# Binder edits on an invasion associated locus B family protein

The most distinctive residue at this site is a tryptophan, a broad aromatic surface at one edge of the interface. Beside it run a greasy strip of phenylalanine, leucine and proline, a pair of arginines, and a chain end rich in acidic residues. The target is an invasion associated locus B family protein from *Bradyrhizobium*, and the binder is a 91-residue minibinder. Structures and binding effects alike are computed here, not measured.

Target sequence: MKDITYGDWRKLCFKPGGSKTLCRTSITGTFTTGQVAVRVDIVEREGDPTARLQVFSPVGMYLPKPAKLTIDQGEPHSVPYTWCLTNACIAGTVADPKMVKEMDSGRTLRLEFVDSNLLLLTTSLPLAQFASIHKGAPAQTLEQDIDE

Starting binder sequence: GVIERNDDMEPIKELLKKNPNAYAEIFFVLLDKGFTKEFAKRFLKALRKLQKATGAKEFDFKLYEYDDGSRAIIIIAPDGSTIELYAEPPQ

Predicted complex (target, then binder):
Amino acid sequence: MKDITYGDWRKLCFKPGGSKTLCRTSITGTFTTGQVAVRVDIVEREGDPTARLQVFSPVGMYLPKPAKLTIDQGEPHSVPYTWCLTNACIAGTVADPKMVKEMDSGRTLRLEFVDSNLLLLTTSLPLAQFASIHKGAPAQTLEQDIDE
Amino acid sequence: GVIERNDDMEPIKELLKKNPNAYAEIFFVLLDKGFTKEFAKRFLKALRKLQKATGAKEFDFKLYEYDDGSRAIIIIAPDGSTIELYAEPPQ
Repeated sequence: MKDITYGDWRKLCFKPGGSKTLCRTSITGTFTTGQVAVRVDIVEREGDPTARLQVFSPVGMYLPKPAKLTIDQGEPHSVPYTWCLTNACIAGTVADPKMVKEMDSGRTLRLEFVDSNLLLLTTSLPLAQFASIHKGAPAQTLEQDIDE
Repeated sequence: GVIERNDDMEPIKELLKKNPNAYAEIFFVLLDKGFTKEFAKRFLKALRKLQKATGAKEFDFKLYEYDDGSRAIIIIAPDGSTIELYAEPPQ
């Protein structure tokens, strides 16, 4: 995939009143046009030991072939698609503690997609900031009393 | 004109089917679709109001996009009750 610029990792949390906080630690890659090309999220809920990995790809992917995620020279992780929507296809899987630990200590996260023309598309994004952003205070915590 | 983008609401429909209180997940889905934080908060309030009024756990949704980039979401309860929300065009 050509000319993707990755921003910084950022953590955003939302707390609905009287309920558990959900936090999303994300990085976004954009094409030179400004259109979102790729996003990777680690999604965690307070009190839930299982995190979720989400990967947003461009549209036009060959859905029977899962996205593939590899950290440095580690074993690849298969990330099956769940939705293809107007602006993105979304793949997701449980982010077990091993995967999160690989991200905390890794340098590069590589994504591989197969498009509808059966071409292999690849991109790599940095992990240097992930550990500190993931374990640190969120950039913002939003709250809302849903009943009021 | 008007474009229907109802398939874009399927993730929210599935989140609610799995957990009627999936407000935080829905909030982030709405942000991902370019809605403002304020609109997302209004959506959650409207959804909760309709949940309380109807007792329903599953909902349907319609999403419309207009020529100027503005959008409307209609929340539809099983009994046919609805709430419509309007989002100004993105900045």

In the starting model, helix 1 of the binder lies against target Trp83, helix 2 covers the greasy strip around target Phe14 and Leu22, and helix 3 runs along target residues 140 to 148. Each step below tries its edits on the incumbent, the best design so far.

## Step 1: D8N and K41R

Binder Asp8, in helix 1, hydrogen-bonds to target Thr86 and to that residue's backbone. Binder Lys41, in helix 3, packs on target Gln144 and hydrogen-bonds to it through its own backbone. D8N removes a charge; K41R keeps one.

Predicted binding is weakened relative to the incumbent, which stays. Arg41 keeps both of its contacts, but Asn8 loses the bond to the Thr86 backbone. The loss of Asp8's negative charge may contribute.

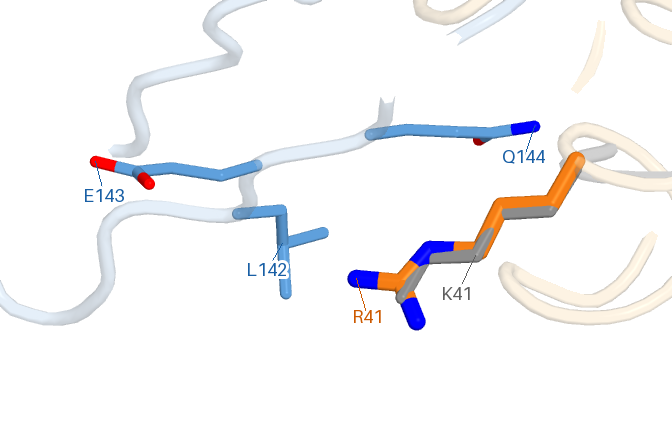
Close-up of K41R with target Leu142, Glu143 and Gln144; the old side chain is gray, the new one orange and the target blue. Here and below, any dashes link polar atoms that lie close in one sampled model; only those that persist from model to model count as bonds in the text.

## Step 2: P11Y and L44Y

Binder Pro11 packs on target Trp83 and Leu85 from helix 1. Binder Leu44, in helix 3, packs on target Phe14 and Ile146. Both become tyrosine.

Checked in silico, the pair looks like a downgrade, and neither edit is kept. Tyr11 adds target Ile90 to its contacts. Tyr44 leaves Phe14 and Ile146 for Pro16, Gln144 and a hydrogen bond to the Gly17 backbone, while Asp8 loses both bonds to Thr86. The larger, more polar tyrosine probably suits Leu44's greasy contacts poorly.

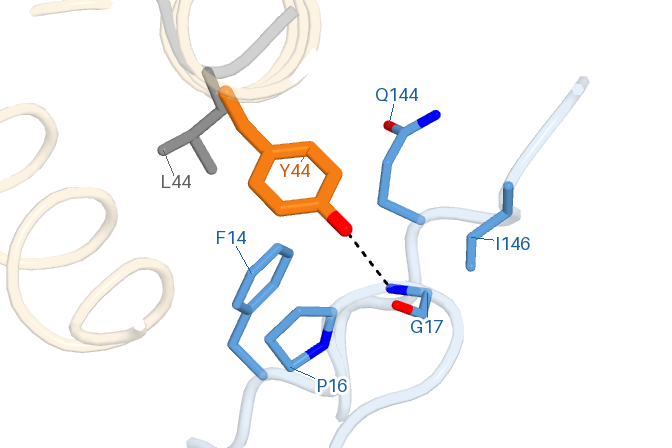
Close-up of L44Y with target Phe14, Pro16, Gly17, Gln144 and Ile146.

## Step 3: A24S and F28M

Both positions lie in helix 2. Binder Ala24 packs on target Phe14, Pro16 and Leu22; binder Phe28 packs on target Leu12, Cys13, Phe14, Leu22 and Arg24. A24S adds a hydroxyl, and F28M swaps a ring for a flexible chain.

The variant's modelled grip on the target loosens greatly, so the incumbent remains. The model offers no trustworthy placement for either new side chain. Loss of the aromatic ring is a plausible contributor, though the edits are not separated.

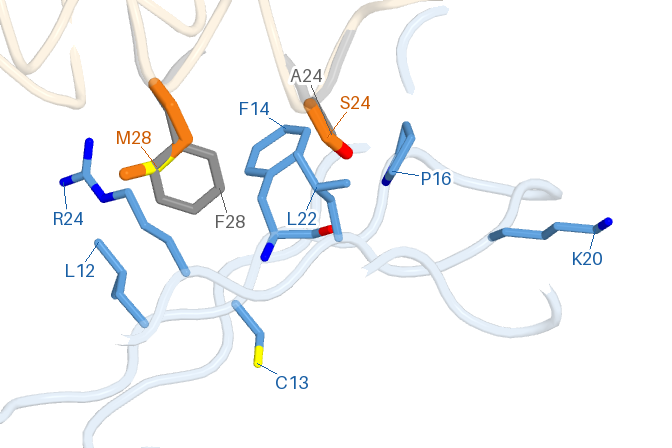
Close-up of F28M and A24S, laid onto the earlier design's pose, with target Leu12, Cys13, Phe14, Pro16, Lys20, Leu22 and Arg24.

## Step 4: D8L and K45S

D8L replaces the acid that hydrogen-bonds to target Thr86 with a greasy side chain. K45S shortens a helix 3 lysine that only grazes target Gln144, Ile146 and Glu148.

In silico, the pair should lower affinity for the target; both edits are dropped. Ser45 gains a hydrogen bond to Gln144 and binder Arg5 gains one to Thr86, but Leu8 merely grazes Leu85 and Thr86. Leucine cannot replace the hydrogen bonds of Asp8, which probably matters.

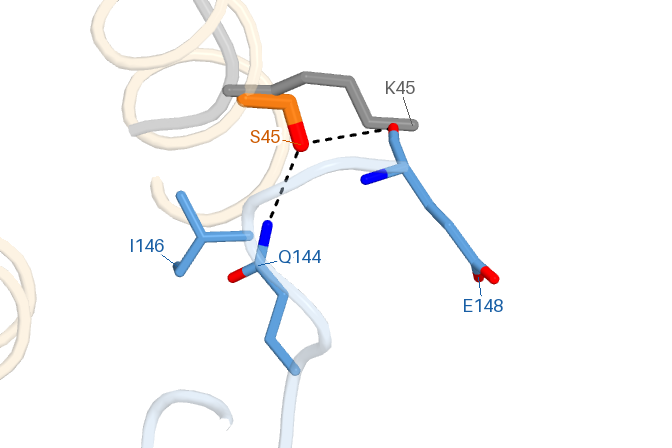
Close-up of K45S with target Gln144, Ile146 and Glu148.

## Step 5: K33F and K52F

Binder Lys33, at helix 2, lightly touches target Leu85. Binder Lys52, in helix 3, lightly touches target Asp147. Both lysines become phenylalanine.

Carrying the two edits, the binder is predicted to bind worse than the incumbent, which is retained. Phe33 does pack on Leu85, but Phe52 has no lasting contact, and Ala24 loses Phe14. Giving up a positive charge near Asp147 may cost something.

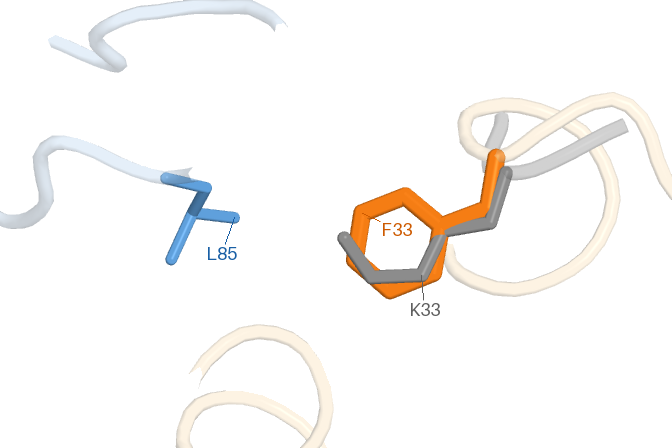
Close-up of K33F with target Leu85.

## Step 6: F28N and K45R

F28N puts a small polar amide where binder Phe28 covers target Leu12, Cys13, Phe14, Leu22 and Arg24. K45R exchanges one positive side chain for another beside target Gln144, Ile146 and Glu148.

Predicted binding is severely weakened relative to the incumbent, and the design reverts. Neither new residue can be placed with confidence. A polar amide is likely a poor substitute for an aromatic ring on this greasy surface.

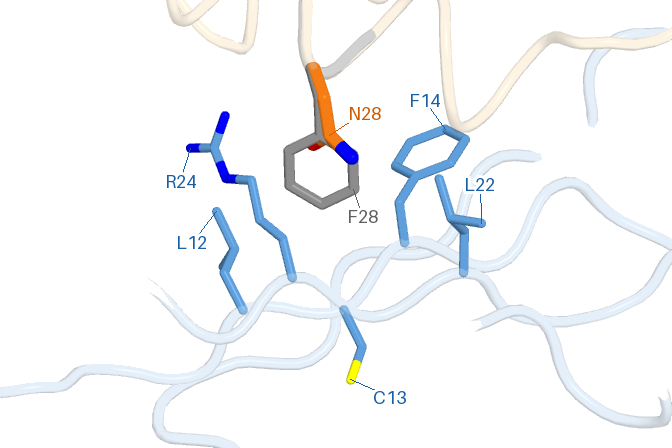
Close-up of F28N, laid onto the earlier design's pose, with target Leu12, Cys13, Phe14, Leu22 and Arg24.

## Step 7: L31A and D32N

Binder Leu31, in helix 2, just touches target Leu12. Its neighbor Asp32 forms salt bridges with target Arg24 and Arg39. L31A trims the first; D32N neutralizes the second.

In silico, this looks like a major downgrade, and the incumbent is unchanged. The modelled pose is too uncertain to read new contacts. Loss of the charge facing two arginines is a reasonable suspect, though L31A may share the blame.

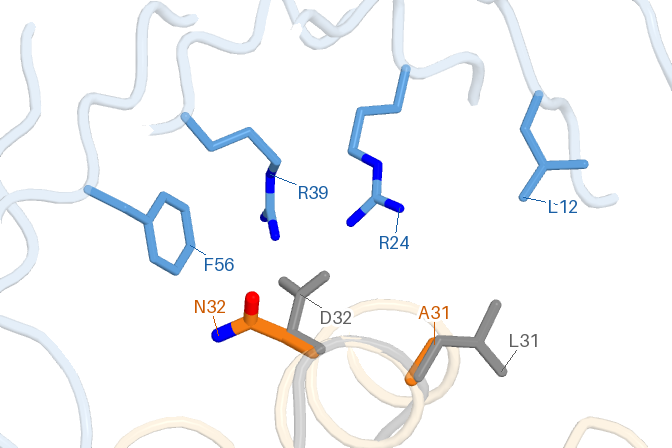
Close-up of D32N and L31A, laid onto the earlier design's pose, with target Leu12, Arg24, Arg39 and Phe56.

## Step 8: D7E and D32N

D32N returns with a different partner. Binder Asp7, in helix 1, slightly touches target Leu85, and D7E lengthens it while keeping its charge. Asp32 again starts with its salt bridges to target Arg24 and Arg39.

The predicted grip on the target loosens sharply, and neither edit is carried forward. Again no dependable pose emerges. Asn32 cannot form the charged pairs, which probably hurts, but D7E is not cleared.

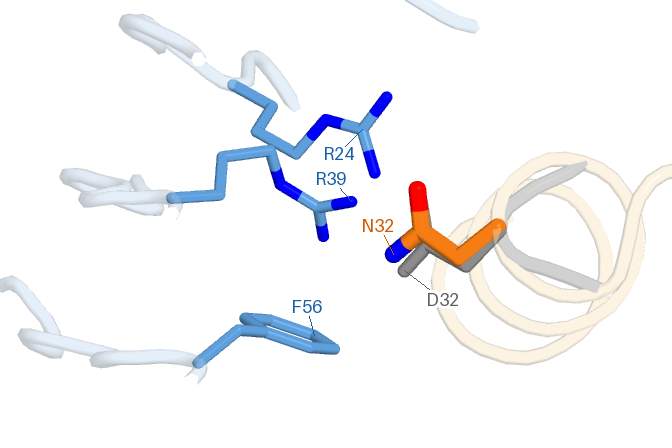
Close-up of D32N, laid onto the earlier design's pose, with target Arg24, Arg39 and Phe56.

## Step 9: E10A and E14R

Binder Glu10 and Glu14, both in helix 1, pack on target Trp83. E10A removes most of one side chain, and E14R reverses the charge of the other.

The model expects this pair to lower affinity for the target, so both glutamates stay. Ala10 still packs on Trp83, whereas Arg14 only skims Thr82 and Trp83. The weaker contact at position 14 may explain part of the loss.

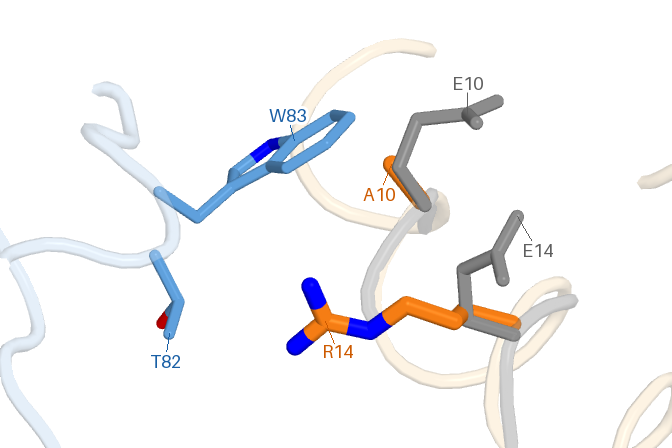
Close-up of E14R and E10A with target Thr82 and Trp83.

## Step 10: E14L and L44A

E14L places a greasy side chain where binder Glu14 packs on target Trp83. L44A shortens the helix 3 leucine that packs on target Phe14 and Ile146.

The double variant is predicted to bind far worse than the incumbent, which holds. Its pose is unreliable, so contacts cannot be compared. Alanine offers less greasy surface than leucine, a possible part of the cause.

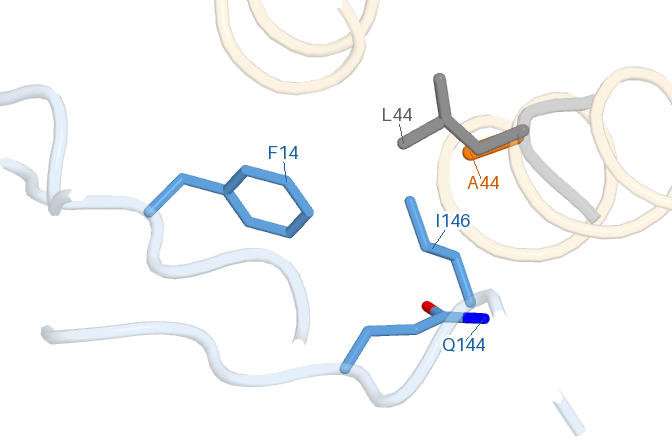
Close-up of L44A with target Phe14, Gln144 and Ile146.

## Step 11: D7K and K37P

Binder Asp7 barely reaches target Leu85; D7K reverses its charge and lengthens it. Binder Lys37, in helix 3, hydrogen-bonds to target Gln140 and packs on target Leu142; K37P removes its amine.

Predicted binding is improved relative to the incumbent, so Lys7 and Pro37 are carried forward. Lys7 packs on Leu85, Pro37 keeps Leu142 but loses Gln140, and Lys41 gains a hydrogen bond to the Glu143 backbone. Lysine's longer chain may help at position 7, but the gain cannot be assigned to either edit.

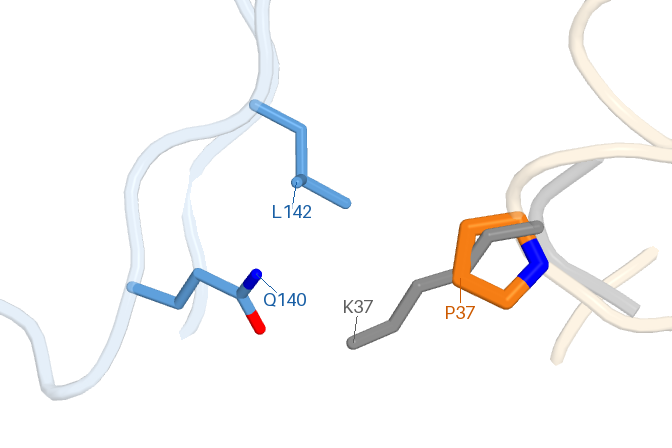
Close-up of K37P with target Gln140 and Leu142.

## Step 12: R5K and A24E

In the new incumbent, binder Arg5, in a loop, packs on target Thr86, and binder Ala24 packs on target Pro16 and Leu22. R5K retains the charge; A24E introduces one.

Checked in silico, the pair looks like a steep downgrade, and Arg5 and Ala24 remain. Lys5 has only a faint contact with Thr86, and Lys45 loses its hydrogen bond to the Glu148 backbone. Glu24, however, gains Phe14 and a salt bridge with Arg45, so the contacts do not account for so large a loss.

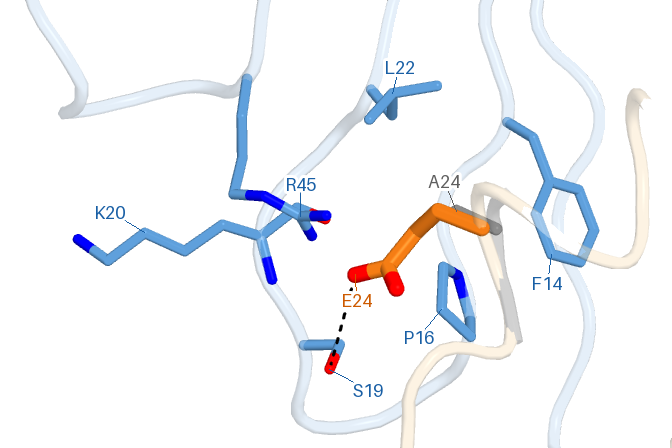
Close-up of A24E with target Phe14, Pro16, Ser19, Lys20, Leu22 and Arg45.

## Step 13: P11A and L44M

P11A trims the residue that packs on target Trp83 and Leu85. L44M keeps a greasy side chain against target Phe14 and Ile146, but a more flexible one.

The modelled grip loosens by a wide margin, leaving the incumbent in place. Ala11 only lightly touches Trp83, and Met44 keeps Phe14 but loses Ile146. Less greasy contact at both positions is the likely theme, with no way to divide the loss.

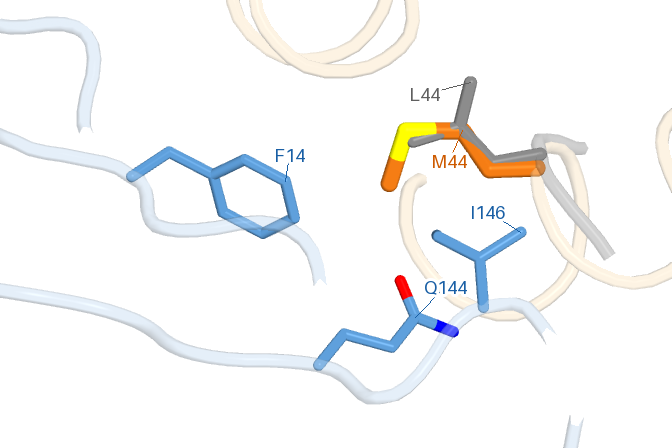
Close-up of L44M with target Phe14, Gln144 and Ile146.

## Step 14: K7L and A24L

K7L takes the charge from the lysine now packing on target Leu85. A24L enlarges the small residue packing on target Pro16 and Leu22.

Together they should, by prediction, lower affinity substantially; Lys7 and Ala24 stay. No convincing pose is available. Leucine's extra bulk at position 24 may be hard to accommodate, but K7L could also contribute.

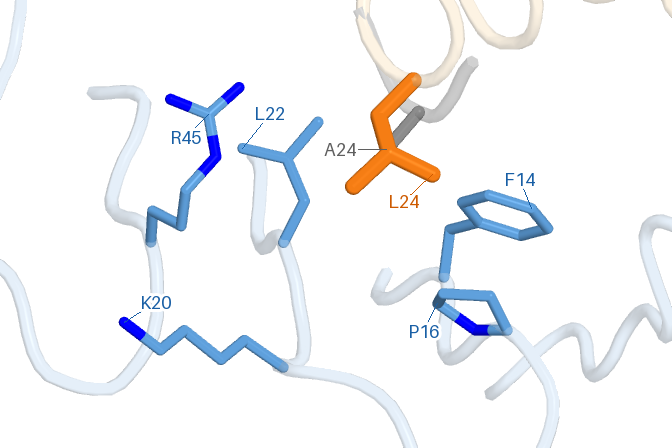
Close-up of A24L with target Phe14, Pro16, Lys20, Leu22 and Arg45.

## Step 15: K33L and I83K

Binder Lys33 lightly touches target Leu85, and K33L makes it greasy. Binder Ile83, in strand 4, has no lasting target contact, and I83K makes it charged.

With both edits, the binder is predicted to bind better than the incumbent, so Leu33 and Lys83 are carried forward. Leu33 still only touches Leu85 lightly, and Lys83 makes no lasting contact. The contacts leave the gain unexplained.

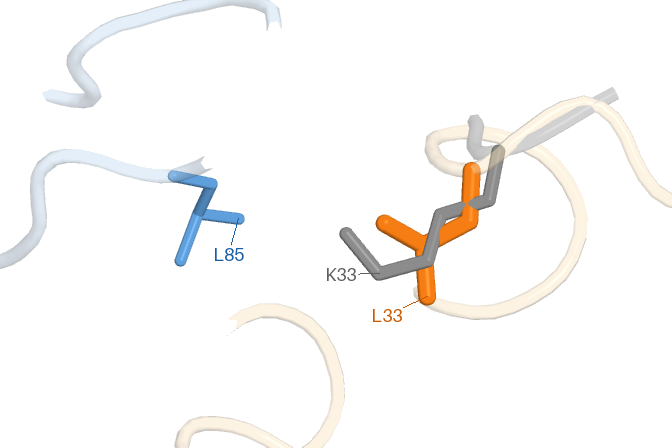
Close-up of K33L with target Leu85.

## Step 16: D8M and F28V

D8M replaces the acid that hydrogen-bonds to target Thr86 and its backbone. F28V replaces the ring packed on target Leu12, Cys13, Phe14, Leu22 and Arg24 with a small branched side chain.

Predicted binding is drastically weakened relative to the incumbent, which stands. No reliable pose shows where the new side chains go. Valine is greasy but smaller than phenylalanine and not aromatic, a likely handicap; D8M may add to it.

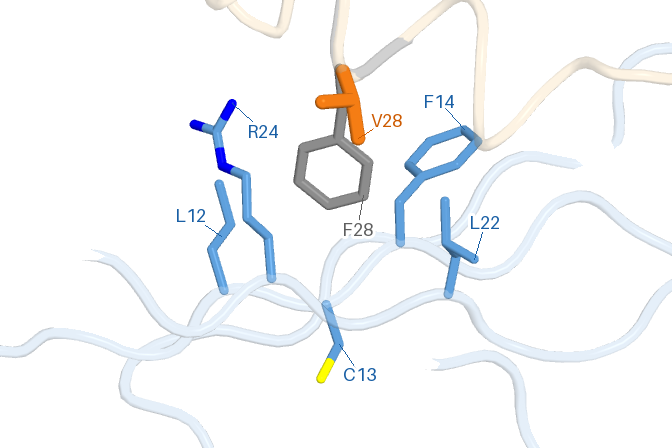
Close-up of F28V, laid onto the earlier design's pose, with target Leu12, Cys13, Phe14, Leu22 and Arg24.

## Step 17: F27L and L31D

Binder Phe27, in helix 2, packs on target Phe14 and Leu142; F27L removes its ring. Binder Leu31 lightly touches target Leu12; L31D makes it acidic.

In silico, the pair looks like a serious downgrade, and neither edit is kept. Leu27 keeps both contacts and Asp31 gains a salt bridge with Arg24, but Tyr23 loses Pro16 and Lys41 loses its hydrogen bonds to Glu143 and Gln144. Losing the aromatic ring may matter, although the edits are not separated.

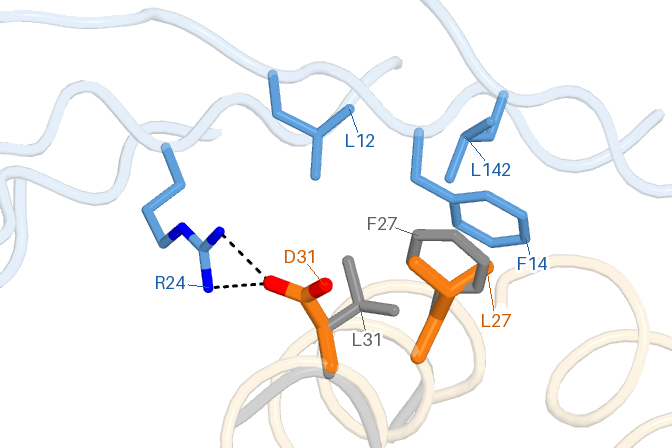
Close-up of F27L and L31D with target Leu12, Phe14, Arg24 and Leu142.

## The resulting design

The overall best is the design from step 15, which carries D7K, K37P, K33L and I83K. It is predicted to bind far better than the starting binder, with a confidently modelled interface.

Final binder sequence: GVIERNKDMEPIKELLKKNPNAYAEIFFVLLDLGFTPEFAKRFLKALRKLQKATGAKEFDFKLYEYDDGSRAIIIIAPDGSTKELYAEPPQ

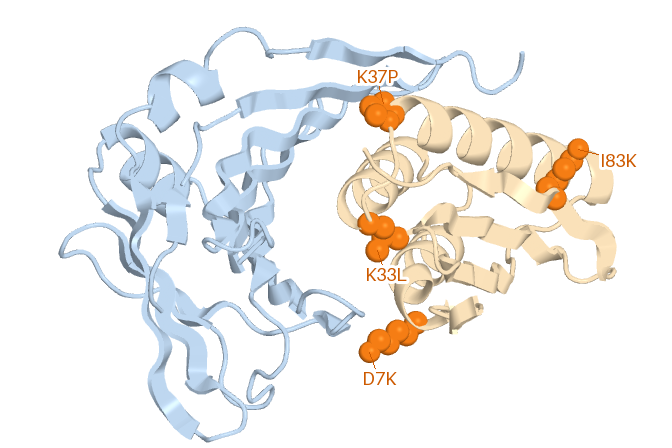
The whole final complex, with the target pale blue, the binder pale orange and the side chains that differ from the start shown as orange spheres.

## What this target wants from a binder

The predictions favor a greasy, aromatic center on helix 2. Phe28 covers the strip from target Leu12 to Arg24, and methionine, asparagine and valine there all accompany large losses. Phe27 also seems best left aromatic. Ala24 is best kept small and nonpolar: serine, glutamate and leucine each appear in much weaker variants. All these edits came in pairs, so the evidence is consistent rather than clean.

Around that center, charge matters. An acid at position 32 faces target Arg24 and Arg39, and both variants with asparagine there fare far worse. An acid at position 8 suits target Thr86; asparagine, leucine and methionine all accompany losses.

On helix 1, Pro11 and Glu14 are best retained against target Trp83, and lysine at position 7 appears in the improved design. On helix 3, Leu44 suits target Phe14 and Ile146 better than tyrosine, alanine or methionine appear to, while proline is accepted at position 37. Arg48, which pairs with target Asp147, is untested but worth keeping.

The main things to avoid are polar or shrunken replacements in the greasy center and neutralized acids near the arginines. Extra contacts alone are a poor guide: A24E gains several in a much weaker variant, while K33L and I83K accompany a gain with almost no change in contact.